# Mutating a minibinder against a bacterial HD/PDEase domain-containing protein

The target, a bacterial HD/PDEase domain-containing protein: MLTDRFENALSLAARLHRTQTRKGSGIPYISHLLAVSALVIEFGGDEDQAIAGLLHDAVEDQGGQDTADMIRATYGARVADIVLACSDSVQQDKEDWQWRKDRYIASLATKGEDALLVTSCDKLHNATAILTDLREHGPGVFDRFTAKRTGTLWYYRQLADRLTEIRPGALSDRLAETVAALEAAA

The starting design, a 65-residue minibinder: SNMTPAEREERIRGLEEQLKAFKKEQRKHKKKFGAGDKSVKTLLDEAEEMIPDTMQKIAALKAQQ

Computed backbone of the complex, before any changes:
């Protein structure tokens, strides 16, 4: 059951990300956050997990520790810990793309169940969005990503395979299906 | 409908802890904002909104006792 806590989180996410857009498209970033939270709910997540879905990029993108402190005060430690577990990139520019992705994939096995649920929904939405863009605009859509076509496909294949090993079920199956479609269309 | 007296007391205690946390966050962000850090504006606004909302929830539960 969702309560006024979730209503507040919708408002906060919209305000924190008000001017942010998705890479390369101009689509308001809240679209991604709403989609991730909806997937969390559809795959059986509770209110804390759904709120974490809305806020999962807030610390990374919109204010760091100050935002983490506010999330903890407003929604509790569990929500804040999920958001922090989803916030992996502190020194992104210092490390090469391949090393960062290898480290991230390796880290999935150490994430708790809450973070795995939110992370899986996040990656499912990202893969779905790339597939939609690829079908509408062709393979040039990969130019927006650092690793281009080959690296991007490699990354999503690794995510799908690893999440299927760690957390088999309907959600990892959906991600694997989406990645297979992405590979076929690319 | 109606929660038990024990459940109501526990809910009130939780809201009082939240209120304390929001007041702490308000003081921190107000200080940073006043020192010129405008990036905390959304966080300050959130704390300032949640304080009266939380006080209202506490008052409503106490009125049910």
């Amino acid at each position: 059951m969702l309560t006024d806590r979730f209503e507040n989180a919708l408002s906060l996410a919209a305000r924190l990300h008000r001017t942010q857009t998705r890479k390369g498209s101009g689509i308001p970033y809240i679209s991604h956050l709403l989609a991730v939270s909806a997937l969390v709910i559809e795959f059986g997540g509770d209110e804390d997990q759904a709120i974490a879905g809305l806020l999962h990029d807030a610390v990374e993108d919109q204010g760091g520790q100050d935002t983490a402190d506010m999330i903890r005060a407003t929604y509790g430690a569990r929500v804040a810990d999920i958001v922090l577990a989803c916030s992996d990139s502190v020194q992104q520019d210092k490390e090469d793309w391949q090393w960062r992705k290898d480290r991230y994939i390796a880290s999935l096995a150490t994430k708790g169940e809450d973070a795995l649920l939110v992370t899986s929904c996040d990656k499912l939405h990202n893969a779905t969005a790339i597939l939609t863009d690829l079908r509408e605009h062709g393979p040039g859509v990969f130019d927006r990503f650092t690793a281009k076509r080959t690296g991007t496909l490699w990354y999503y294949r690794q995510l799908a395979d690893r999440l299927t090993e760690i957390r088999p079920g309907a959600l990892s199956d959906r991600l694997a299906e989406t990645v297979a479609a992405l590979e076929a269309a690319a | 409908s109606n929660m038990t007296p024990a459940e109501r007391e526990e809910r009130i205690r939780g809201l009082e802890e939240q209120l304390k946390a929001f007041k702490k966050e308000q003081r921190k962000h107000k200080k940073k904002f006043g020192a010129g850090d405008k990036s905390v504006k959304t966080l300050l606004d959130e704390a300032e909104e949640m304080i009266p909302d939380t006080m209202q929830k506490i008052a409503a539960l106490k009125a049910q006792q």

The site considered here lay on the target's helices, along one stretch from Asp4 to Leu16 and another from Asp66 to Tyr75. It mixed charged, polar and hydrophobic side chains. All structures and binding outcomes below were computed, and none was measured. Each round mutated the best design so far, called the current lead. The first lead was the starting design, which could not be placed reliably on the target.

## Round 1: K28V and V40L

Binder Lys28 in helix 1 became valine, and Val40 in helix 2 became leucine. Neither had known contacts. In simulations of the complex, the variant was predicted to bind less favorably than the current lead and was dropped. Its position was also uncertain, so no contact explained the result.

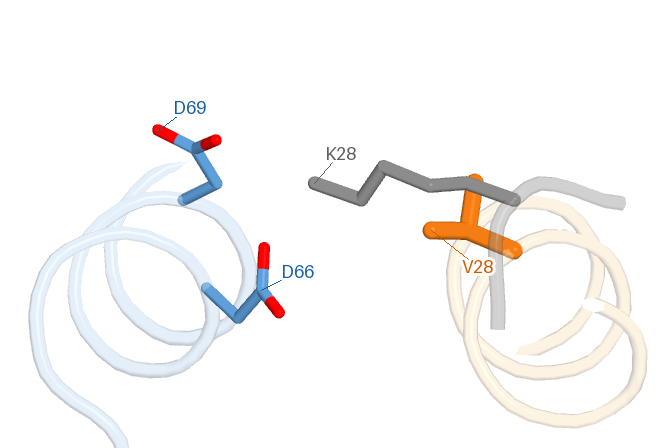
K28V near target Asp66 and Asp69, with the old side chain gray, the new one orange and target residues blue, as in all close-ups. Throughout, dashed lines are the polar contacts of just the one model drawn; the text counts only contacts that most of the models share.

## Round 2: L43I

Binder Leu43 in helix 2, with no assigned partner, became its isomer isoleucine. This amounted to a predicted downgrade to binding, and leucine stayed. No reliable pose emerged. Isoleucine branches closer to the backbone and suits helices less well, which may have contributed.

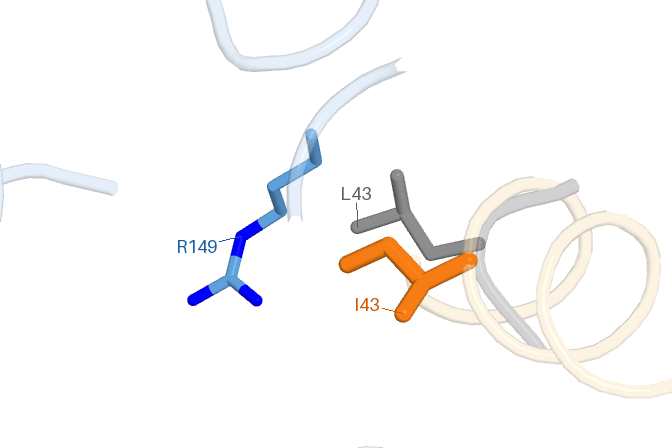
L43I and target Arg149, with the old binder laid onto the new pose.

## Round 3: A47F

Binder Ala47 in helix 2, its contacts likewise unknown, traded a methyl group for phenylalanine's bulky side chain. The variant behaved as a compromised binder in the prediction and was set aside. Its placement was too doubtful to show why.

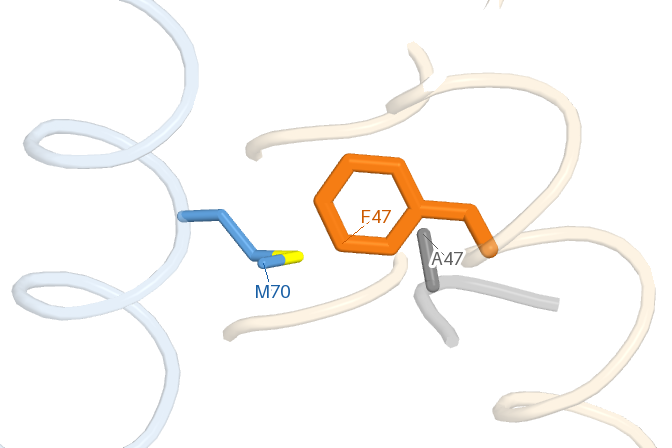
A47F with target Met70.

## Round 4: Q18K and L43H

Binder Gln18 in helix 1 became positively charged lysine, while Leu43 became the more polar histidine. Neither had established contacts. The bottom line was poorer predicted binding, and the lead stood. The complex remained ill defined, and the mutations' effects could not be separated.

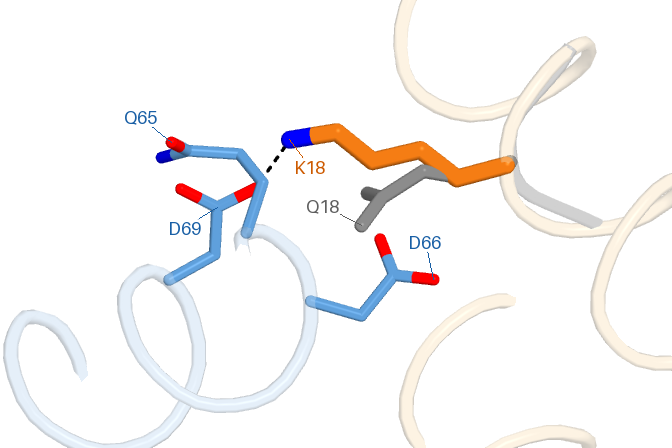
Q18K and target Gln65, Asp66 and Asp69, with the old binder laid onto the new pose.

## Round 5: L43D and E49R

On binder helix 2, still without known partners, Leu43 became acidic and Glu49 became basic. The variant was predicted to bind less favorably than the current lead and was discarded. It found no dependable pose, though aspartate's low helix propensity offered one possible reason for the loss.

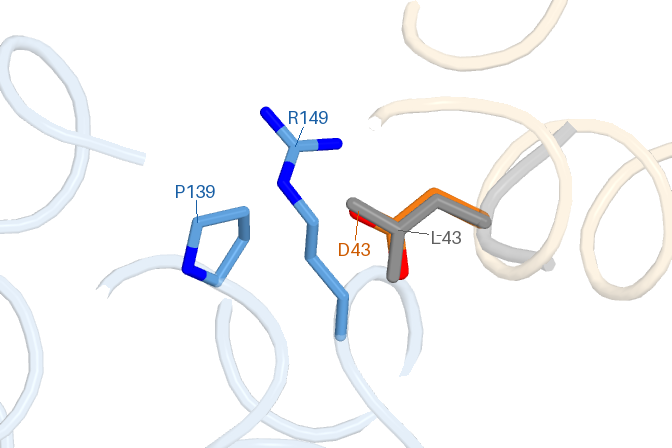
L43D and target Pro139 and Arg149, with the old binder laid onto the new pose.

## Round 6: K32R and A47V

Binder Lys32 in helix 1 became arginine, keeping its charge, and Ala47 grew to valine. Their contacts were unknown. The pair counted as a downgrade to modelled binding, so the starting design remained the lead. The uncertain structure offered no explanation.

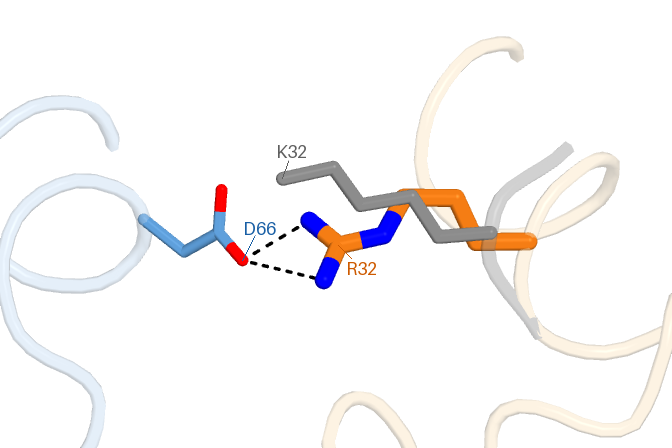
K32R with target Asp66.

## Round 7: F22N and E46F

Binder helix 1 lost an aromatic ring as Phe22 became asparagine, and helix 2 gained one as Glu46 became phenylalanine. Neither old residue had a defined partner. The variant behaved as a greatly improved binder in the prediction and became the current lead.

The binder now had a well-defined position. Its Phe46 packed against target Asn8, Leu12, Met70 and Thr74, while its Asn22 hydrogen-bonded to target Thr74. The ring spanned both stretches of the site, probably covering nonpolar surface where a glutamate would be costly to bury. Because the mutations arrived together, neither could take sole credit.

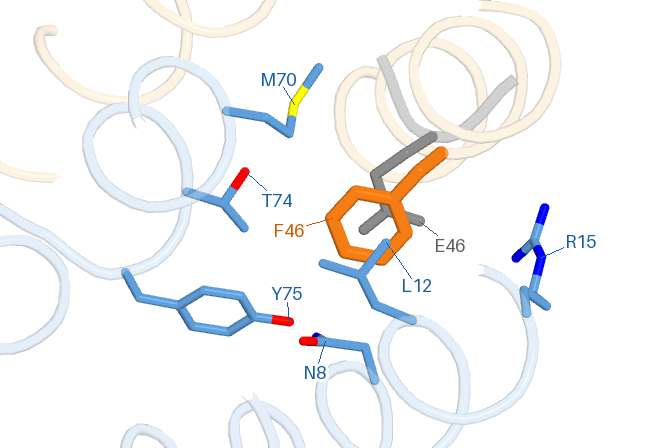
E46F among target Asn8, Leu12, Arg15, Met70, Thr74 and Tyr75.

## Round 8: R11E and A60E

Binder Arg11 in helix 1 and Ala60 in helix 2, neither in sustained contact with the target, both became glutamate. The bottom line was improved predicted binding, and both were carried forward. The glutamates made no lasting contact either, so the interface did not explain the gain. A shift in overall charge or helix stability might have been responsible.

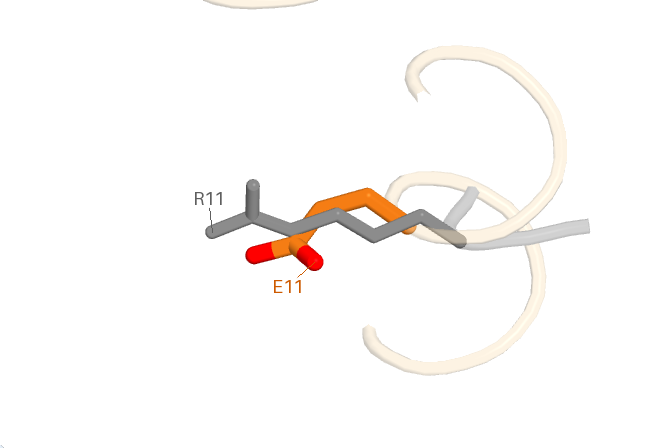
R11E, with no target residue close enough to be drawn.

## Round 9: E49Q

Binder Glu49, which formed a salt bridge with target Arg15, became its neutral counterpart glutamine. In simulations, the variant was predicted to bind about as favorably as the current lead, which was retained. Gln49 hydrogen-bonded to the same arginine, suggesting that a neutral polar partner could stand in for the charged one.

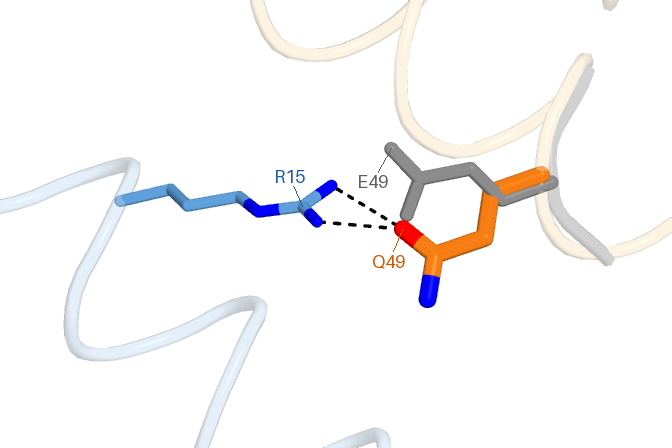
E49Q with target Arg15.

## Round 10: K32H and E49K

Binder Lys32, salt-bridged to target Asp66, became histidine, and binder Glu49, paired with target Arg15, became lysine. This was a large predicted downgrade to binding and was rejected. The binder could no longer be placed with confidence. Mostly neutral histidine probably weakened the attraction to Asp66, and lysine would repel Arg15, but each mutation's share was unknown.

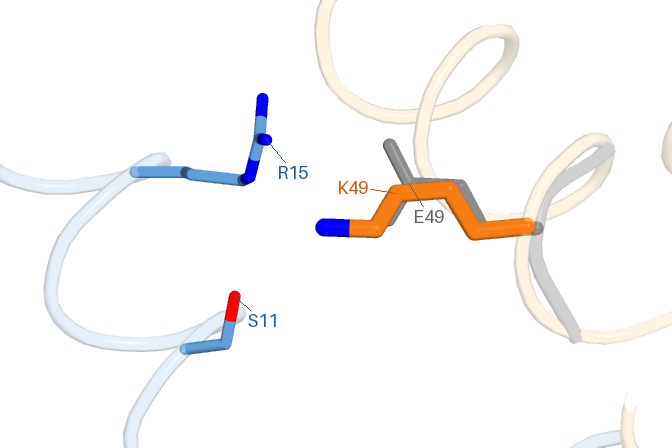
E49K with target Ser11 and Arg15.

## Round 11: K28H and T42D

Binder Lys28, which formed salt bridges with target Asp66 and Asp69, became histidine. Binder Thr42 in helix 2, resting against target Arg15 and Leu16, became aspartate. The modelled variant behaved as a weaker binder and was not kept.

His28 only grazed target Asp66. Asp42 stayed against target Arg15 and gained a salt bridge to target Arg18, but lost the Leu16 contact. The new charge pair apparently did not repay what the two positions had given up.

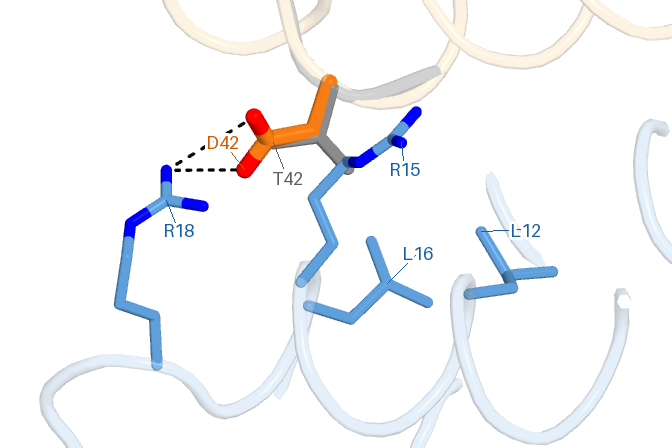
T42D with target Leu12, Arg15, Leu16 and Arg18.

## Round 12: A47L and E49Q

Binder Ala47, which sat against target Met70, became leucine, and binder Glu49, the partner of target Arg15, again became glutamine. The bottom line was much poorer predicted binding, leaving the lead unchanged.

Leu47 still touched Met70, and Gln49 hydrogen-bonded to Arg15. Elsewhere, binder Phe46 gained contact with that arginine, but binder Glu25 left target Met70, binder Leu43 left target Thr67, and binder Lys28 lost its salt bridge to target Asp66. Since E49Q alone had been neutral, A47L was the likely cause, its bulk perhaps shifting the helices against the target.

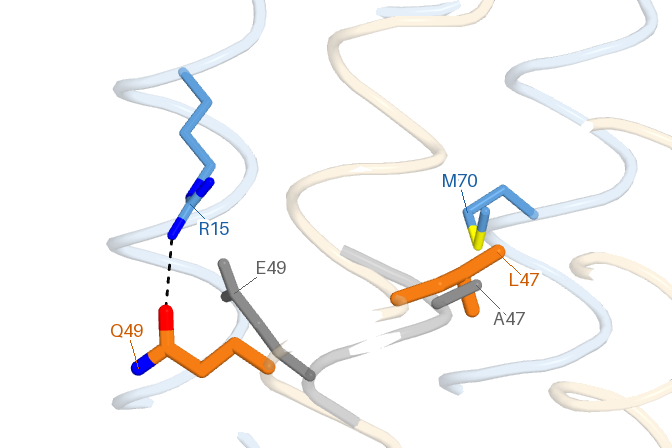
A47L and E49Q with target Arg15 and Met70.

## Round 13: E25G and F46V

Binder Glu25 in helix 1, lying against target Met70 and the like-charged Asp69, became glycine. Binder Phe46, seated on target Asn8, Leu12, Met70 and Thr74, became valine. In simulations, the variant was predicted to bind far less favorably than the current lead and was dropped. It had no reliable pose. Valine was probably too short to replace the ring, and flexible glycine may also have loosened helix 1.

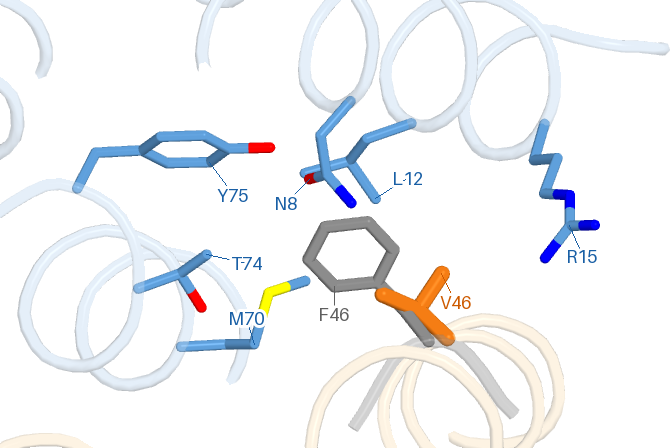
F46V among target Asn8, Leu12, Arg15, Met70, Thr74 and Tyr75.

## Round 14: N22L and L43S

Binder Asn22, hydrogen-bonded to target Thr74, became leucine. Binder Leu43, nestled against target Asp66, Thr67 and Met70, became serine. The pair amounted to a severe downgrade to computed binding and was discarded. The placement again became uncertain. Leucine's side chain cannot hydrogen-bond and serine offers little nonpolar surface, so either loss could have mattered.

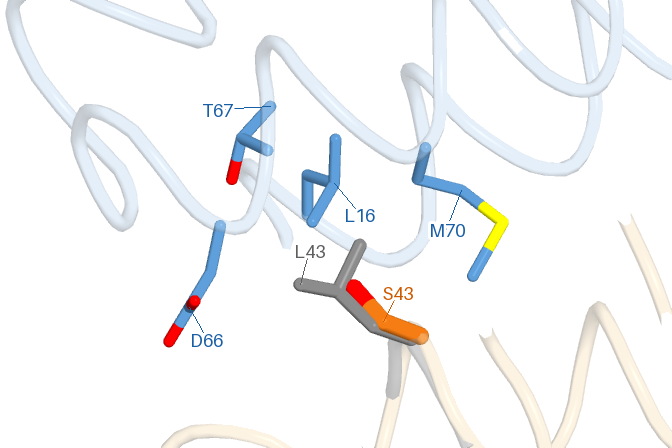
L43S and target Leu16, Asp66, Thr67 and Met70, with the variant laid onto the earlier design's pose.

## Round 15: H29L

Binder His29 in helix 1, which leaned on target Asp66, became leucine. The variant behaved as an improved binder in the prediction and became the current lead. Leu29 kept the Asp66 contact, and binder Leu43 now also reached target Leu16. Leucine may have steadied the helix or allowed a closer fit, acting partly through another residue.

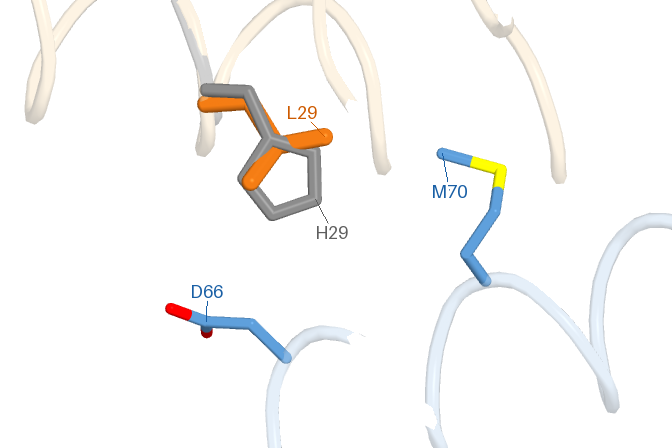
H29L with target Asp66 and Met70.

## Round 16: E25F

Binder Glu25, still touching target Met70 and Asp69 despite sharing the latter's charge, became phenylalanine. The bottom line was far poorer predicted binding, so glutamate stayed.

Phe25 contacted target Asp66, Asp69 and Met70, but binder Phe46 lost target Thr74 and binder Ala47 lost target Met70. The ring removed an apparent repulsion, yet probably crowded helix 2 out of more valuable packing.

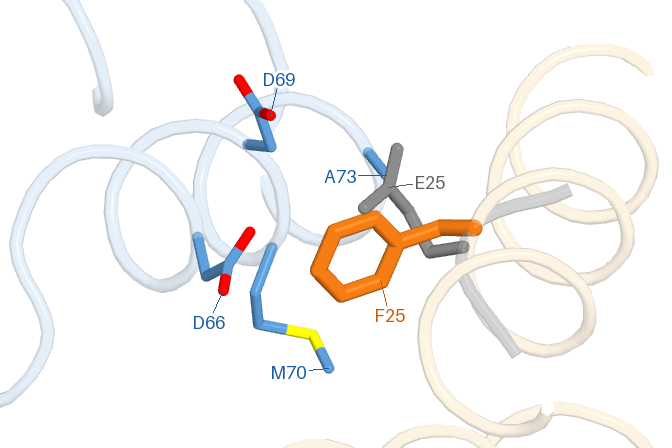
E25F with target Asp66, Asp69, Met70 and Ala73.

## The final design

The best design came from round 15 and carried R11E, F22N, H29L, E46F and A60E. It was predicted to bind far better than the start, with a confidently modelled interface.

Its sequence: SNMTPAEREEEIRGLEEQLKANKKEQRKLKKKFGAGDKSVKTLLDFAEEMIPDTMQKIAELKAQQ

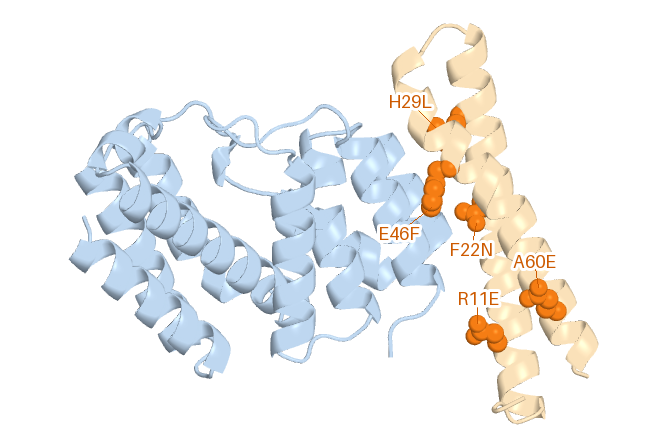
The whole final complex, with the target pale blue, the binder pale orange and side chains that differ from the start as orange spheres.

## What this target wants from a binder

The predictions favored a hydrophobic center on binder helix 2: an aromatic Phe46 across target Leu12 and Met70, Leu43 against target Leu16 and Met70, and a small Ala47 beside that same methionine. On helix 1, they favored a polar Asn22 to hydrogen-bond with target Thr74, and leucine over histidine at position 29. Several of these preferences rested on paired mutations and were therefore tentative.

Around that center, the favored design mostly complemented the target's charges. Binder Lys28 and Lys32 faced the acidic patch around target Asp66, while binder Thr42 and Glu49 met target Arg15, with glutamine serving about equally at 49. Binder Lys57 paired with target Asp4, although it was never varied. Glutamates at binder positions 11 and 60 were predicted to help as a pair without steady contacts.

The predictions argued against extra bulk at binder positions 25 and 47. They also disfavored variants that shrank Phe46, replaced Leu43, Asn22 or the lysines at 28 and 32, or put a positive charge at 49. A new contact was no guarantee of better predicted binding when established ones were lost along with it.